Side-chain edits in a minibinder against ribosomal protein bL17

The target was large ribosomal subunit protein bL17: MSYINKEGKTTAWRVMTVRQQVSAVLSYGKIQTTLKKAKNTQKRLEKIITIAKVDNFNNRRAVKKWLLNTNSLDVDQLTNHLFKKVAPRFLKRNGGYSRVLKLGVRRGDSTEMAILQLIDATN

The starting design was a 67-residue minibinder: SEALKQKVLADYRTFFRQKKAENPGMSARAILLLFLIMVVMKYPDDFSEEELDEMEAKMEAIAAELQ

The site centred on a target helix bearing Ala12, Trp13, Arg14, Met16 and Thr17, flanked by loops and by Lys36 and Lys37 of another helix. The binder met it with helices 2 and 3 and the loop between them. All structures and outcomes described here came from computation, and none was measured experimentally.

1. E49I removed a helix 3 glutamate that lay against target Trp13 and Lys36 and formed salt bridges with Arg14 and Lys36. By the model, the mutant was far less likely to bind than the starting design. No reliable pose emerged, but isoleucine probably offered these basic residues nothing in place of the lost charge.

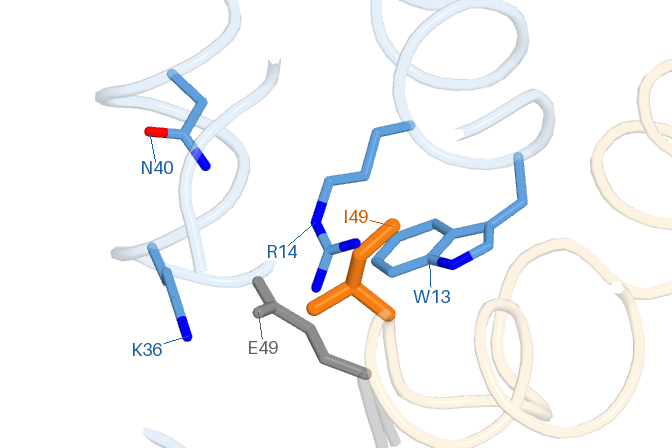
E49I laid onto the earlier pose, with the old side chain gray, the new one orange, and target Trp13, Arg14, Lys36 and Asn40 blue. In every panel, a dashed line is a polar contact in that particular model; the text counts only contacts that most of the models share.

2. I37K replaced a helix 2 isoleucine resting on target Met16 and Leu68. The model found binding more likely, and this mutant became the current lead. Lysine kept both contacts, although binder Pro44 and Asp45 lost their bonds to target Lys37. The position may be partly exposed, suiting a hydrocarbon stem with a charged tip.

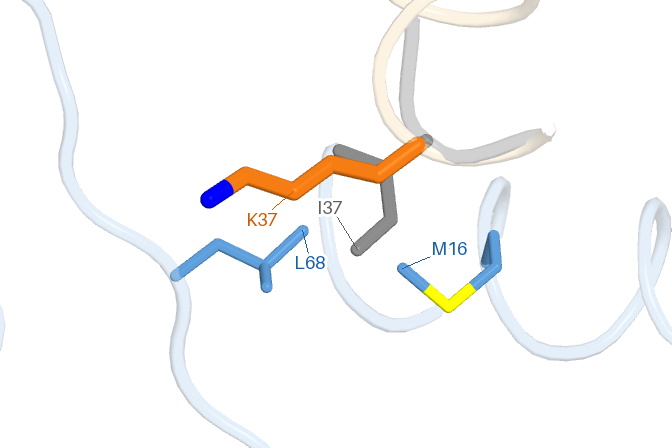
I37K beside target Met16 and Leu68.

3. L52R changed a helix 3 leucine that touched target Trp13. Predicted binding became far more likely, and the edit was kept. Arginine still met Trp13 and hydrogen-bonded to target Thr17, despite the like charge of target Lys37 nearby. The pose shifted, bringing binder Val39 onto Trp13 and binder Val40 and Met41 onto target Gln20. These gains apparently outweighed some losses at target Ala12 and Trp13.

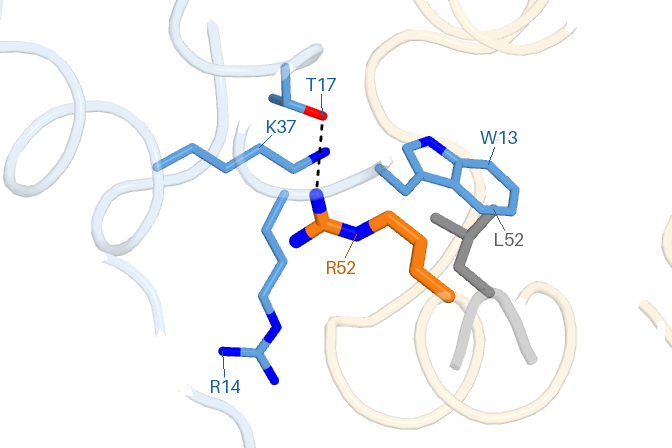
L52R among target Trp13, Arg14, Thr17 and Lys37.

4. K37L exchanged the binder lysine lying on target Met16 and Leu68 for leucine. This mutant was far less likely to bind than the current lead, according to the model. Leucine touched the same pair, and the small changes elsewhere did not explain so large a drop.

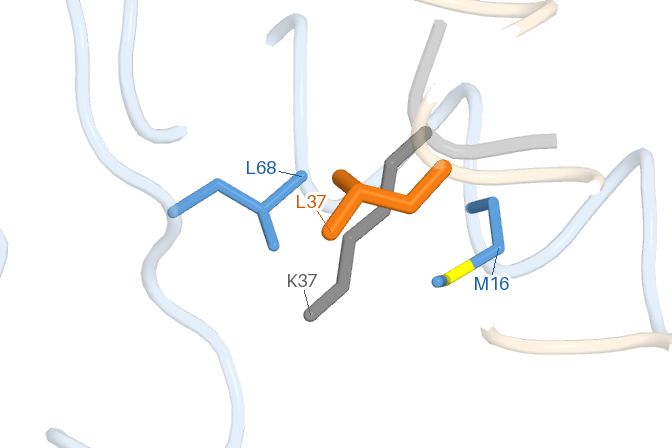
K37L with target Met16 and Leu68.

5. F47E put glutamate in place of a loop phenylalanine that leaned on target Trp13. The modelled likelihood of binding fell. Glutamate only grazed target Lys37, and binder Met41 left target Gln20. Lost aromatic packing was the probable cost, even though binder Met59 now reached Trp13.

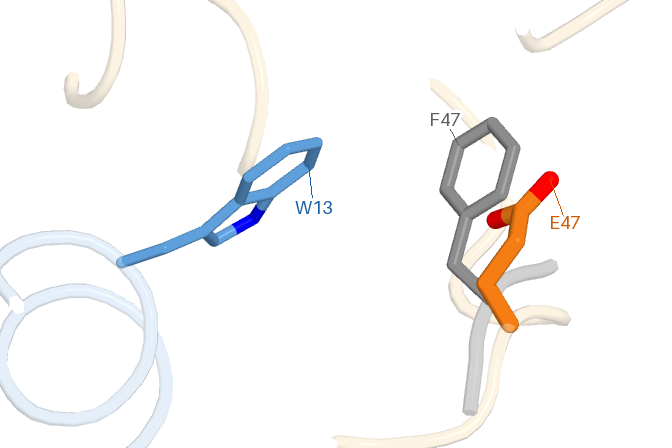
F47E near target Trp13.

6. E49Y replaced the binder glutamate that was salt-bridged to target Arg14 and Lys36. The mutant was more likely to bind, by the model, and took over as the current lead. Tyrosine lay against target Arg14, Lys36 and Lys37 and hydrogen-bonded to Asn40, while a backbone hydrogen bond to target Lys37 passed from binder Pro44, which had regained it, to Phe47. A ring spanning the stems of these basic residues, with a polar tip, seemingly more than repaid the salt bridges.

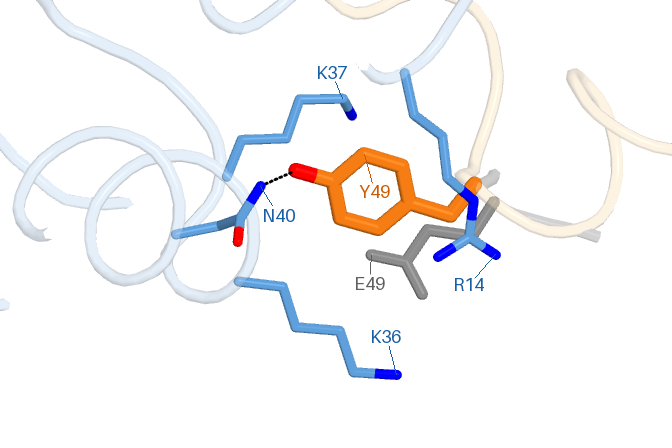
E49Y among target Arg14, Lys36, Lys37 and Asn40.

7. Y49Q substituted glutamine for that tyrosine, which touched target Arg14, Lys36, Lys37 and Asn40. The model rated binding far less likely. Glutamine kept only the Arg14 contact, presumably because it had neither the breadth of tyrosine nor the charge of glutamate.

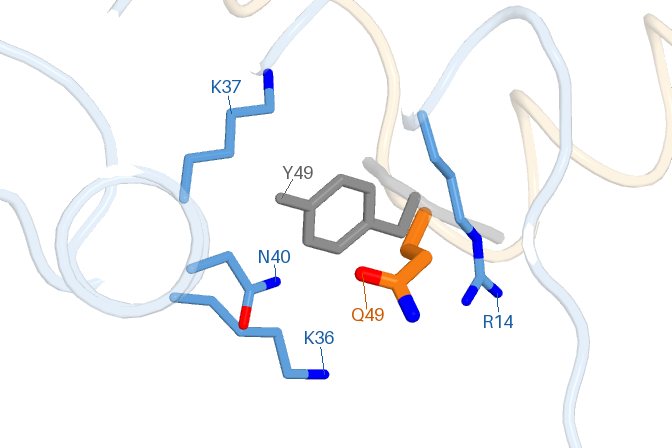
Y49Q with target Arg14, Lys36, Lys37 and Asn40.

8. V40R placed arginine where a helix 2 valine sat against target Met16 and Gln20. The computed chance of binding dropped sharply. The binder could not be placed with confidence, so the cause was uncertain, but a long, charged side chain may not have fitted between the helices.

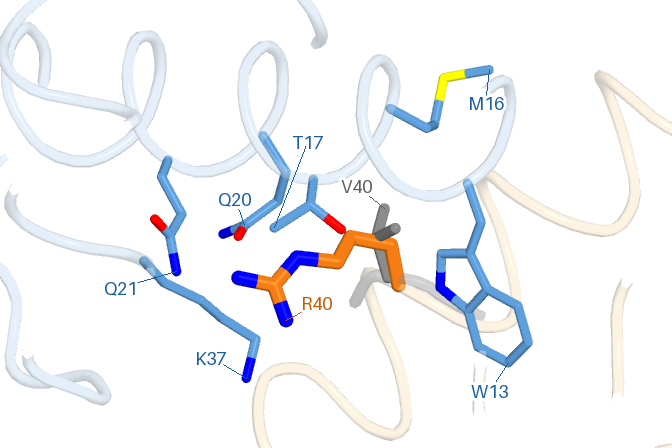
V40R laid onto the earlier pose, near target Trp13, Met16, Thr17 and Gln20.

9. P44E altered a loop proline that only brushed target Lys37. By the model, this mutant was less likely to bind. Glutamate hydrogen-bonded to target Gln20 and made a backbone bond with target Lys37, while binder Leu33 left target Met16. The new bonds did not explain the decline; proline may have helped to hold the loop's shape.

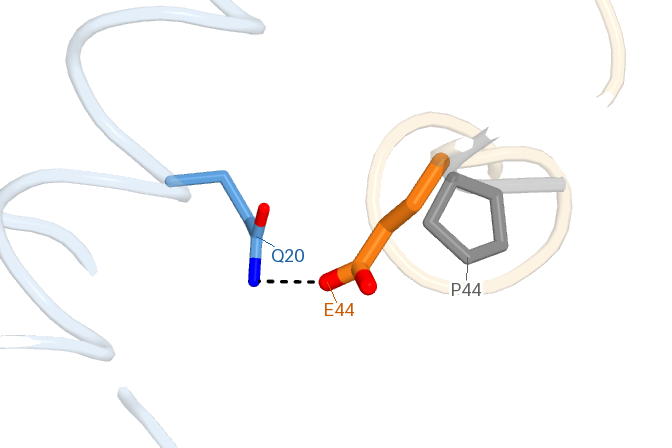
P44E beside target Gln20.

10. V39W enlarged a helix 2 valine in contact with target Trp13. Binding was predicted to be far less likely. The new tryptophan found no lasting partner, and binder Leu33 and Leu36 both lost target Met16, suggesting that its bulk unseated helix 2.

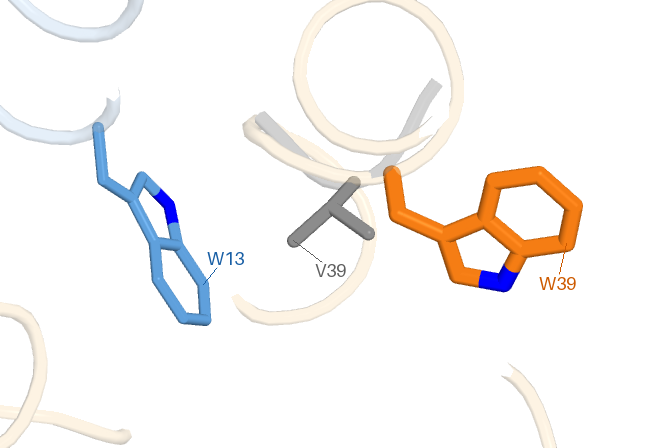
V39W near target Trp13.

11. E60W replaced a helix 3 glutamate that had no consistent contact with the target. The modelled likelihood of binding was essentially unchanged, and the current lead stood. Tryptophan made no stable contact either, so the position probably lay outside the interface.

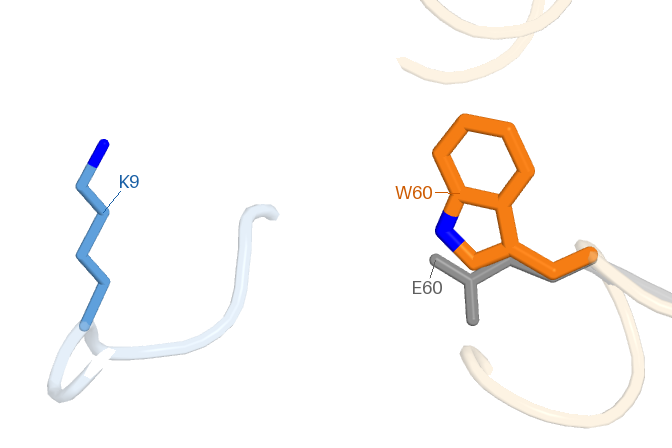
E60W with target Lys9.

12. R52M removed the binder arginine that touched target Trp13, hydrogen-bonded to Thr17 and lay near target Lys37. The model judged the mutant more likely to bind, making it the current lead. Methionine packed against target Trp13 and Arg14. Binder Val40 gained target Thr17 and binder Pro44 recovered its backbone bond, though binder Lys37 left target Leu68. Methionine plausibly preserved the flexible reach that leucine had lacked, without arginine's charge repulsion.

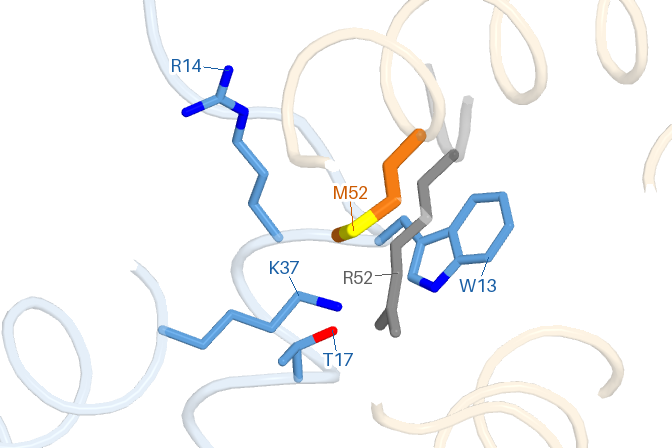
R52M among target Trp13, Arg14, Thr17 and Lys37.

13. K37F swapped the binder lysine, now touching only target Met16, for phenylalanine. The result was far less likely to bind, by the model. The ring still met Met16, but the pose moved: despite new contacts elsewhere, binder Leu33 and Leu36 came off Met16, and Leu36 also lost target Ala12. As with isoleucine and leucine, a wholly nonpolar side chain seemed less suitable here than lysine.

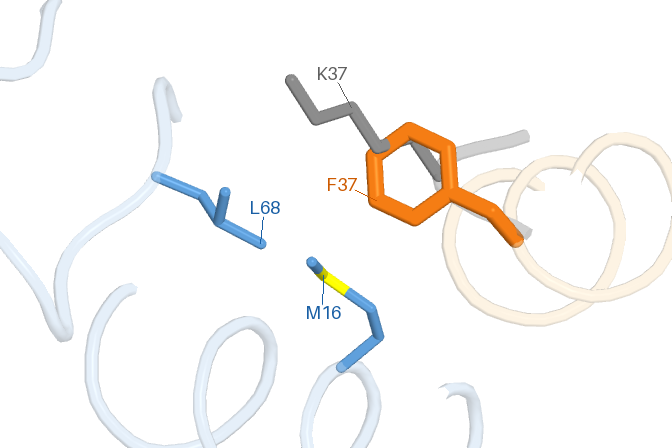
K37F beside target Met16 and Leu68.

14. V39Y introduced tyrosine at the binder valine adjoining target Trp13. In the model, binding became less likely. Tyrosine held on to Trp13, but binder Leu36, Val40 and Met41 lost target Met16, Thr17 and Gln20, respectively, and new contacts toward the edge did not compensate. A large ring again appeared to disturb helix 2.

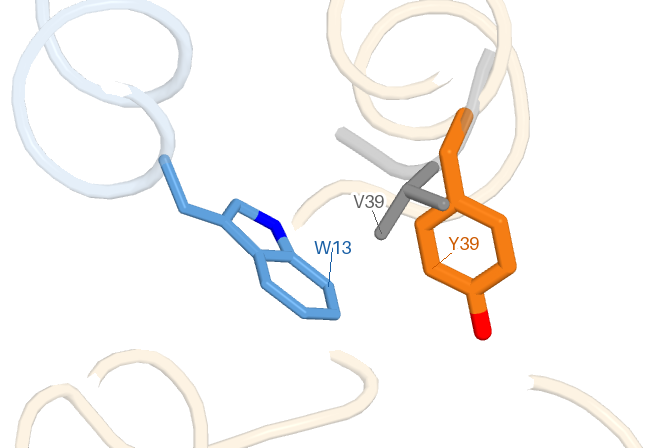
V39Y near target Trp13.

15. M52V shortened the binder methionine lying across target Trp13 and Arg14. The mutant was predicted to be less likely to bind than the current lead. Valine touched Trp13 alone, and binder Asp45 lost target Thr34. The result fitted a preference for long, flexible side chains over branched aliphatic ones here.

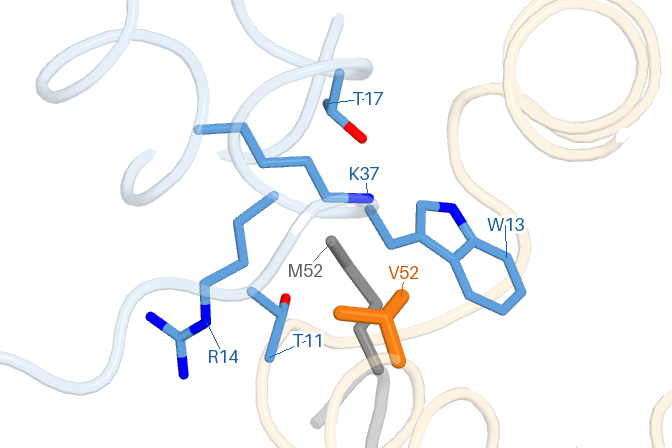
M52V among target Thr11, Trp13, Arg14, Thr17 and Lys37.

16. D53I replaced a helix 3 aspartate that hydrogen-bonded to target Thr11 and formed a salt bridge with Arg14. The edit made binding less likely, by the model. Isoleucine still rested on Thr11 but could form neither polar bond, which probably accounted for the decline.

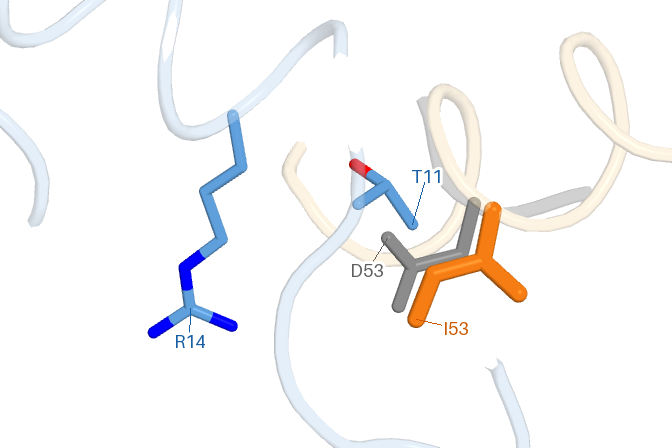
D53I beside target Thr11 and Arg14.

17. L33M changed a helix 2 leucine touching target Tyr3 and Met16. The model found the mutant about as likely to bind as the current lead, and the edit was not kept. Methionine retained only Met16, hinting that the Tyr3 contact contributed little.

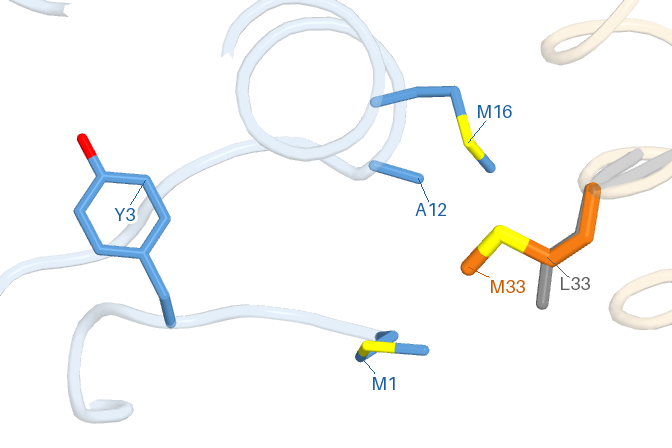
L33M with target Met1, Tyr3, Ala12 and Met16.

The best design overall was mutant 12, which differed from the start by I37K, E49Y and L52M: SEALKQKVLADYRTFFRQKKAENPGMSARAILLLFLKMVVMKYPDDFSYEEMDEMEAKMEAIAAELQ

By the model, it was far more likely to bind than the starting design, and its interface was predicted with confidence.

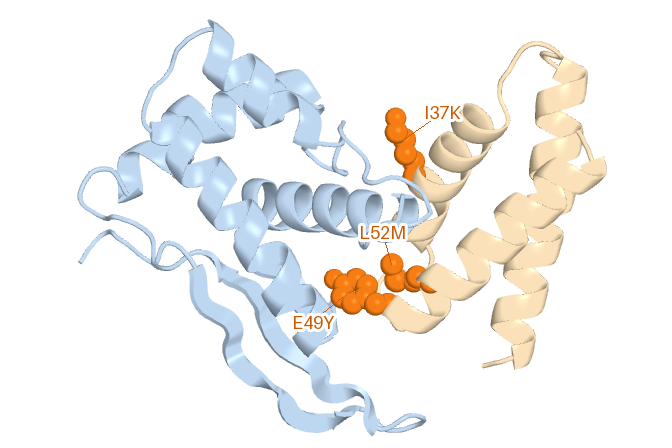
The final complex, with the target pale blue, the binder pale orange and the side chains that differ from the start as orange spheres.

The predictions favored a binder that surrounded target Trp13 and Met16 with hydrocarbon. Binder Leu36, Val39, Phe47, Met52, Met55 and Met59 enclosed Trp13, while binder Leu33, Leu36, Lys37 and Val40 covered Met16. Within this core, the model preferred compact valines at binder positions 39 and 40, phenylalanine at 47, a long, uncharged chain at 52, and lysine at 37.

Around the core, the predictions favored binder Tyr49 across the target's basic patch and Asn40, Asp53 paired with target Thr11 and Arg14, and proline at loop position 44. Binder Asp45 and Glu56 also made hydrogen bonds to the target but were never varied. By the model, the changes to avoid were large rings at binder position 39, arginine at 40, wholly nonpolar residues at 37, glutamate at 44 or 47, and side chains at 49 or 53 that gave up the polar bonds made there.